Q: The target is an HTH domain-containing protein from Duodenibacillus, possibly a single domain of it: MPRTGKAELVRLSFRILAAVDAEFLTRHELADRFGVSPQIVGRQIRFLRDSMGVRMKTVTGYGYEVAEWGILDREKFLMWVADTDTETVKAAKN

The starting design is a 93-residue minibinder: SKEELRKELRELARLRRDLRGMLTTPAKSGEHLKKHFRDTQSLENYFKFAMADIMDLLNGGGDDDDDDDDDDDDWWRRRRRRRRRRRRRRRRR

Here is the predicted structure of the unmutated complex.
């Protein structure tokens, strides 16, 4: 049984947050994009809410949007995502 | 394996450090300041307990006792099993 580590789940939650901030995505679309079950997507959405006060809401017919950023600074988060994506791309090319 | 645990510990430590750099500036006073502090403590508690659990596995010869562990999605919000003697915290969360 593959084990998904806590760090990997935290990173997944951030990828979900960045994706929802950038475009409308349903839970199933998020699950497909990140290769996880919709239940795991739901858990990460709850984790964002419980750990940092990040709240998403459903826009009927379209998917999720970020309703509240809680204690997380959106601009700093997006800068971190951009820096991390650059590191991930370099590792993947090697 | 111990190498996987060490890797996970390093990754959690990095994420914790990075997250500290992404937080908003709290309000100067009032209920917003109190809420910001509580939410920050909740985030710090998540990392504290996640990393302590991994450290226990690494340091104690993380063999198990024969007690069964619960698999629970929200483990970090509940008090740990009696292993390690409760922490001093307000526990149970």

Where do they meet?

A: The target's site is mostly helical, with nonpolar residues such as Val10, Phe47, Met52, Ile71 and Trp80 among charged ones such as Arg11, Arg43 and Asp50. The binder faces it with its first two helices, the loop between them and a later loop. All structures and binding changes here are computed, and none is confirmed by measurement.

Q: Is T40S+D73N likely to strengthen binding?

A: No, it is predicted to be about neutral. Binder position 40 only grazes target Ile71, as threonine or serine. Binder Asn73 gives up the salt bridge that aspartate makes with target Arg43, so that bridge seems dispensable here. The starting design remains the current lead.

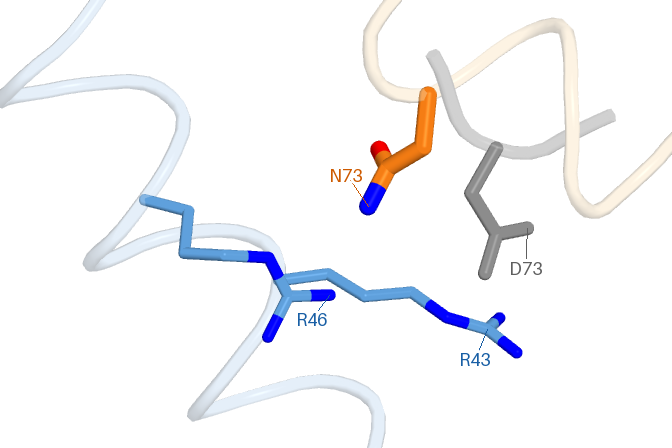
D73N near target Arg43 and Arg46, with the old side chain gray, the new one orange and target residues blue. The close-ups each come from a single predicted structure, whose polar contacts are dashed; a bond that most other predictions lack is treated as absent in the text.

Q: Does the T24A+L43T mutant bind more tightly than the current lead?

A: Yes, it is predicted to, and it becomes the current lead. Binder Ala24 loses threonine's packing and extra hydrogen bond with target Ile71, but keeps the backbone-to-backbone bond. Binder Thr43 still packs against target Met52 and adds a hydrogen bond to the backbone of target Ser51, which leucine's side chain cannot make. That bond may explain the gain, though neither edit appears alone.

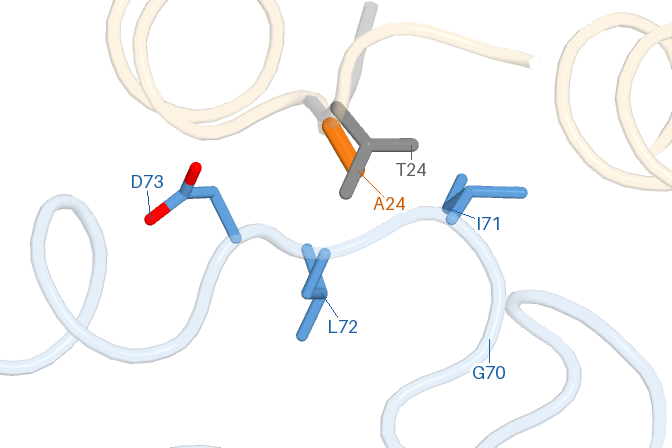
T24A beside target Gly70, Ile71, Leu72 and Asp73.

Q: Rate H36Y+D39H: helps, hurts, or neutral?

A: It hurts predicted binding badly. In the current lead, binder His36 rests on target Ile71 and binder Asp39 on target Met52. The mutant adopts a different pose in which neither replacement holds a steady contact. Either edit could be responsible.

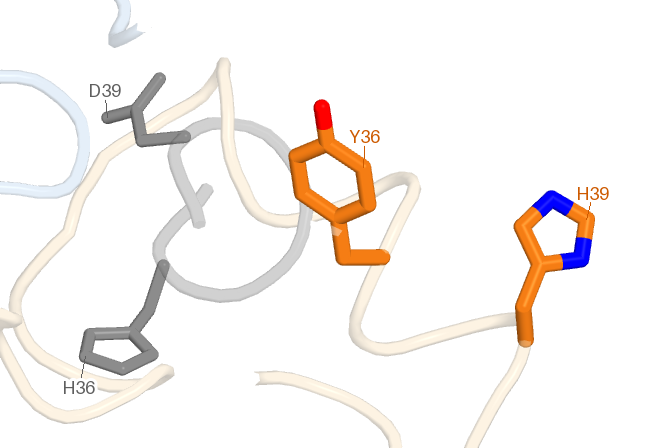
H36Y+D39H, with the old binder laid onto the new pose and no target residue near enough to draw.

Q: What does L12Q+D18Q do to affinity?

A: It sharply reduces predicted affinity, and no reliable pose emerges. Binder Leu12 normally packs against target Lys6 and Ala7, while binder Asp18 packs against and hydrogen-bonds to target Trp80. Glutamine makes the first position polar and the second longer and uncharged, perhaps loosening the first helix at both points.

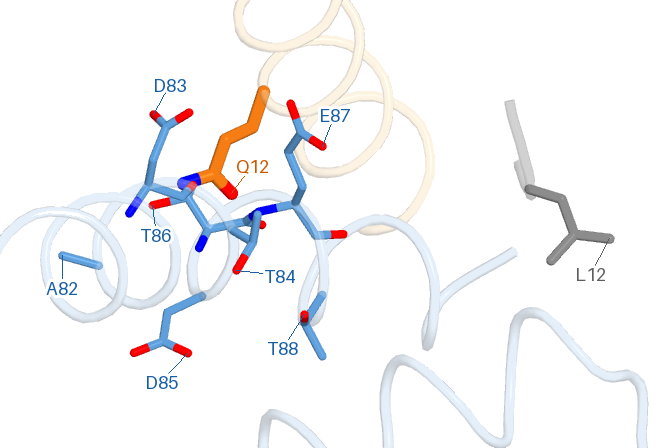
L12Q laid onto the earlier pose, with target residues Ala82 through Thr88.

Q: What is the binding consequence of A50S+R93K?

A: Decline, and a steep one in the prediction, with no trustworthy pose. Binder Ala50 lies against target Lys6, whereas binder Arg93 has no steady contact. Serine is the likelier cause, since it puts a hydroxyl at a packing position and favors helices less, but that is an inference.

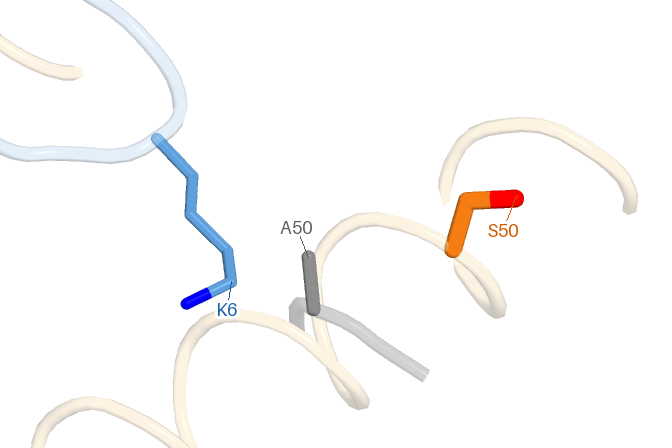
A50S laid onto the earlier pose, beside target Lys6.

Q: Is Y46L+R84Y likely to strengthen binding?

A: No, it is predicted to weaken it. Binder Tyr46 packs against target Val10 and Phe47, while leucine only brushes target Phe47 and Ser51. Other binder residues pick up contacts, but binder Ala50 leaves target Lys6. Binder position 84 makes no steady contact either way, which points toward the loss of the aromatic ring at 46.

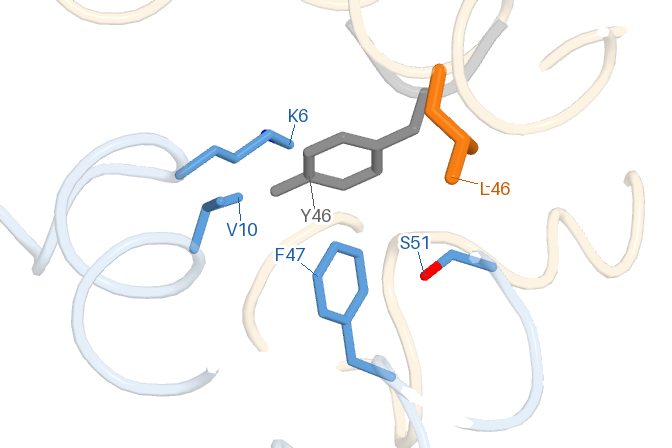
Y46L among target Lys6, Val10, Phe47 and Ser51.

Q: Does the L15F+L19K mutant bind more tightly than the current lead?

A: No, it is predicted to bind far less tightly and finds no convincing pose. Binder Leu15 fits against target Ala7, Val10 and Arg11, and binder Leu19 against target Met52. A rigid ring might crowd the first spot, and a charge might suit the second poorly.

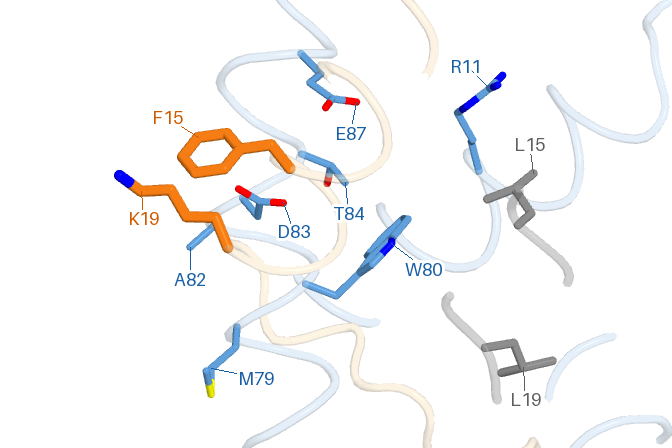
L15F+L19K laid onto the earlier pose, with target residues including Arg11, Met79 and Trp80.

Q: Does G21N+D73N help, hurt, or make no difference?

A: It hurts greatly in the prediction, and the pose shifts. Binder position 21 only skims target Lys76 before and after, and binder Asn73 lets go of target Arg43. The binder's second helix loses contacts at His36, Asp39 and Thr43, despite gains elsewhere. D73N was tolerated in an earlier background, so suspicion falls on G21N or the combination, though the contacts at 21 offer no reason.

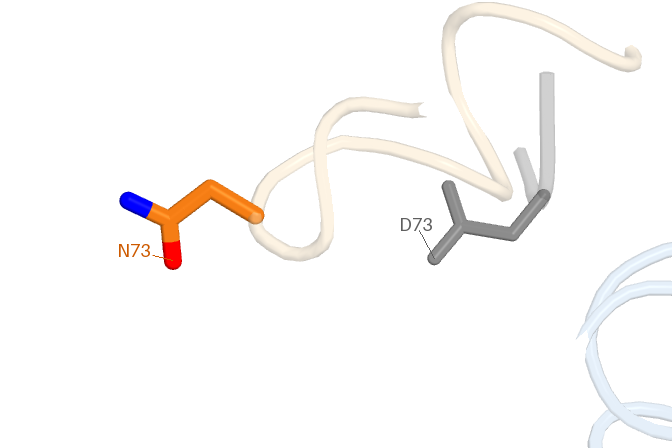
D73N, with the old binder laid onto the new pose and no target residue within drawing range.

Q: How does R14Y+R93F affect affinity?

A: It leaves predicted affinity about where it is. Neither binder position holds a steady target contact before or after, which probably explains why aromatic rings can replace both charges. The current lead stays.

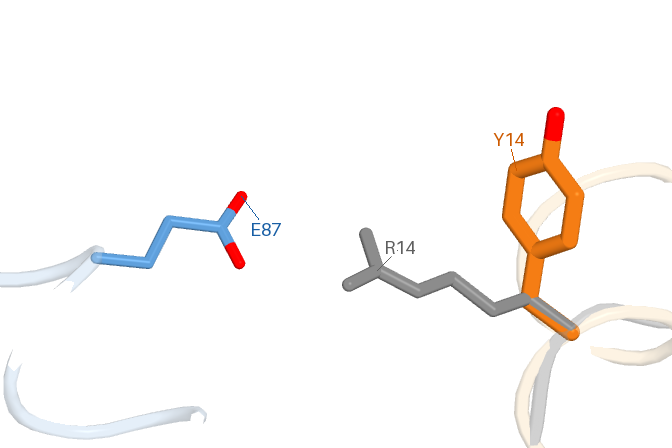
R14Y with target Glu87.

Q: What verdict describes binding after D39K+Y46I?

A: Decline, as predicted. Binder Lys39 reaches further than aspartate, hydrogen-bonding to the backbone of target Asp50 and packing against target Ser51, Met52 and Ile71. However, binder Ile46 trades tyrosine's contacts with target Val10 and Phe47 for Ser51, and binder Ala50 again leaves target Lys6. The resemblance to the Y46L mutant suggests that an aliphatic side chain is a poor substitute for this ring.

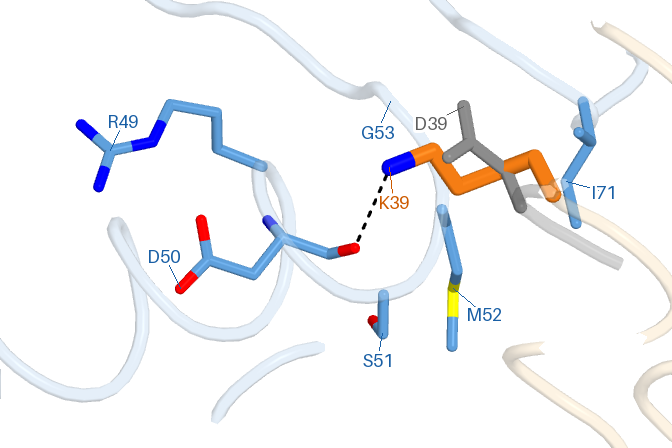
D39K beside target Arg49 through Gly53 and Ile71.

Q: Is E11Y+D39Y likely to strengthen binding?

A: No, weaker binding is expected. Binder Tyr11 packs against target Ala7 and Arg11 and hydrogen-bonds to the arginine, but glutamate's salt bridge is gone. Binder Tyr39 spreads over target Asp50 through Gly53 and Ile71. Meanwhile, binder Leu15 loses target Arg11, and binder Thr43 loses target Met52. The rings may gain their contacts at their neighbors' expense.

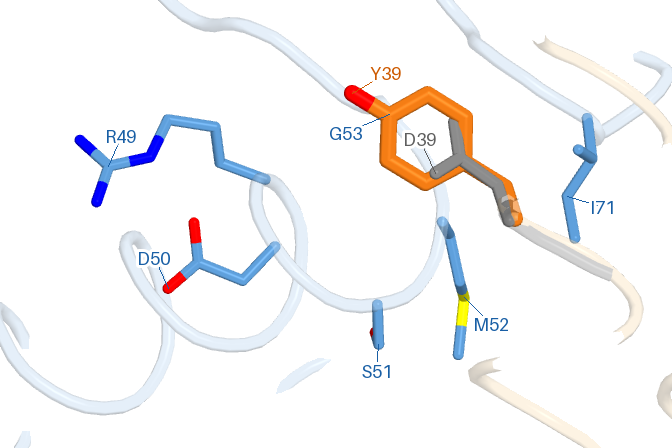
D39Y beside target Arg49 through Gly53 and Ile71.

Q: Does the M22V+S42W mutant bind more tightly than the current lead?

A: No, much less tightly in the prediction, with a shifted pose. Binder Val22 keeps methionine's backbone bond to target Asp73 and its packing against target Phe77 and Trp80, adding target Lys76. Binder Trp42 only grazes target Ser51, much as serine does. These contacts don't explain the drop, though valine's branching or tryptophan's bulk might disturb the helices.

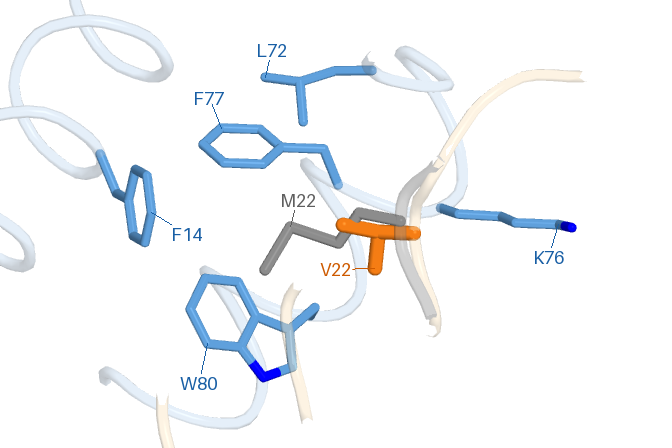
M22V among target Phe14, Leu72, Lys76, Phe77 and Trp80.

Q: How would you rate L12W+A24N?

A: It hurts predicted binding severely. Binder Trp12 keeps leucine's contacts and adds target Val10, while binder Asn24 keeps the backbone bond to target Ile71 and adds target Leu72. Yet the pose shifts, separating binder Tyr46 from target Val10 and binder Asp39 from target Met52. Either larger side chain may be nudging the binder out of place.

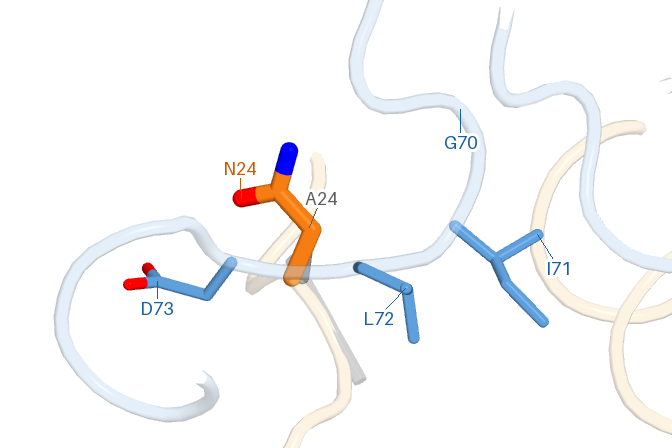
A24N beside target Gly70, Ile71, Leu72 and Asp73.

Q: What happens to affinity with D39H+S42A?

A: Predicted affinity rises, and this mutant becomes the current lead. Where aspartate packs only against target Met52, binder His39 covers target Ser51, Met52 and Gly53 and hydrogen-bonds to the Ser51 backbone, although binder Thr43 loses its Met52 packing. Binder Ala42 touches as lightly as serine but may steady the helix. Credit belongs to the pair, and the earlier loss with H36Y+D39H now seems more attributable to Tyr36 or that combination.

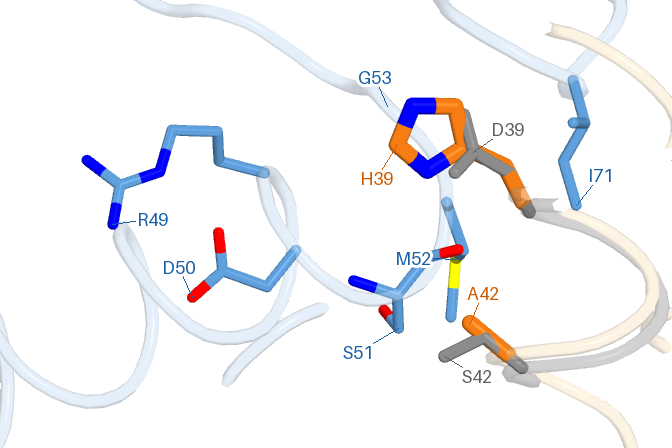
D39H+S42A beside target Arg49 through Gly53 and Ile71.

Q: Can you sum up the binding effect of F47L+L57M?

A: Decline, predicted to be large. Binder Phe47 only brushes target Val10, and neither leucine there nor either residue at binder position 57 makes a steady contact. Further away, binder Trp76 loses target Ser51, and binder Arg77 loses its packing against target Asp50. The edited positions may support the binder's own fold, since their direct contacts explain little.

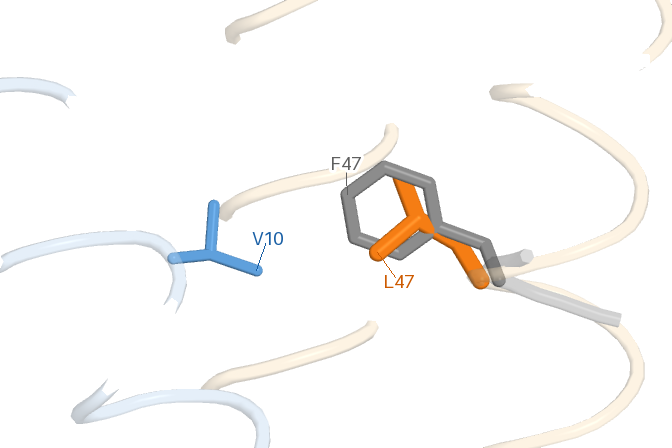
F47L near target Val10.

Q: Is H36P+D73V likely to strengthen binding?

A: No, it is predicted to weaken it greatly. Binder Pro36 keeps only a faint touch on target Ile71, and binder Val73 forfeits salt bridges with target Arg43 and Arg46. Binder His39 also loses its bond to target Ser51, and binder Trp75 and Trp76 each lose a contact. Proline may distort the second helix, but the lost charge could contribute too.

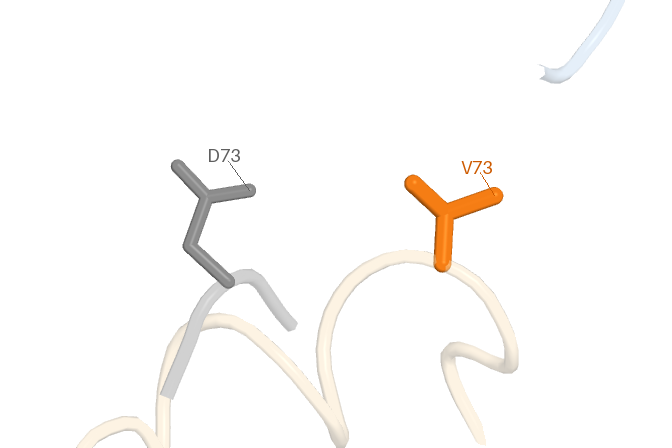
D73V, with the old binder laid onto the new pose and no target residue close enough to show.

Q: Does the G21V+D74Q mutant bind more tightly than the current lead?

A: No, about as tightly in the prediction, so the current lead stays. Binder Gln74 replaces a like-charge encounter with target Asp50 with a hydrogen bond, to no evident net benefit. Binder Val21 skims target Lys76 just as glycine does, so the earlier trouble with Asn21 is unlikely to be simply a matter of size.

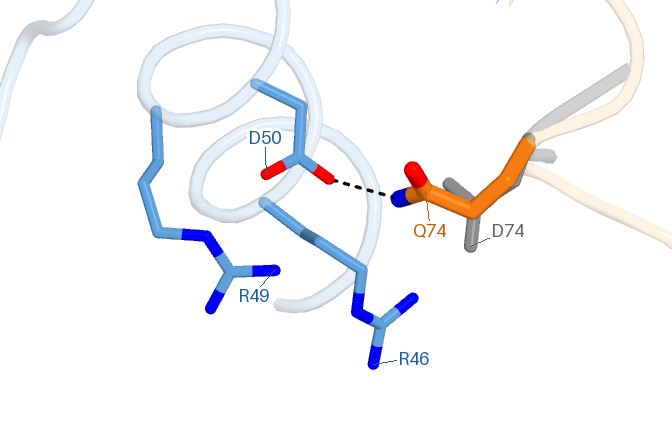
D74Q near target Arg46, Arg49 and Asp50.

Q: Which design is best overall?

A: The one carrying T24A+D39H+S42A+L43T, which is predicted to bind better than the start and has a confidently modelled interface. Its sequence is: SKEELRKELRELARLRRDLRGMLATPAKSGEHLKKHFRHTQATENYFKFAMADIMDLLNGGGDDDDDDDDDDDDWWRRRRRRRRRRRRRRRRR

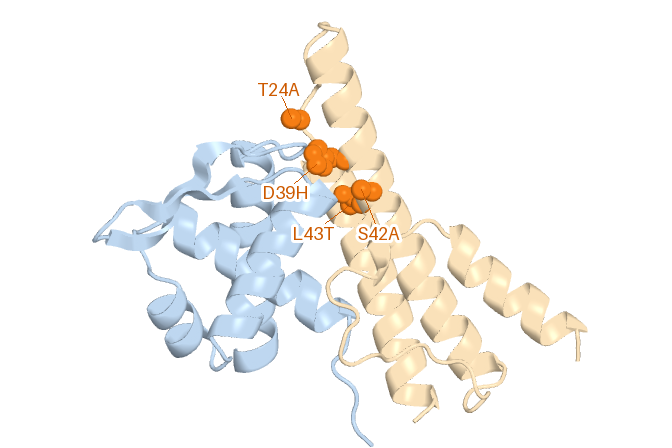
The final complex, with the target pale blue, the binder pale orange and side chains that differ from the start as orange spheres.

Q: What does this target want from a binder?

A: With the caveat that every edit comes in a pair, the predictions favor a first helix with leucines at 12, 15 and 19 and methionine at 22, covering target Ala7, Val10, Met52, Phe77 and Trp80. Binder Glu8 and Glu11 pair with target Arg3 and Arg11, and binder Asp18 bonds to target Trp80. Alanine suffices at binder position 24, whose backbone bonds to target Ile71.

On the binder's second helix, they favor His39 and Thr43 as hydrogen-bond partners for the target's Ser51 backbone, small alanines at 42 and 50, and the rings of His36, Tyr46 and Phe47. In the later loop, binder Trp75 and Trp76 supply packing, while binder Asp73 and Arg77 meet opposite charges.

They disfavor polar or bulkier replacements for those leucines, an aliphatic residue at 46, and tyrosine or proline at 36. They also caution against adding bulk just to gain contacts, since several mutants touch more of the target at the edited positions yet are predicted to bind less well.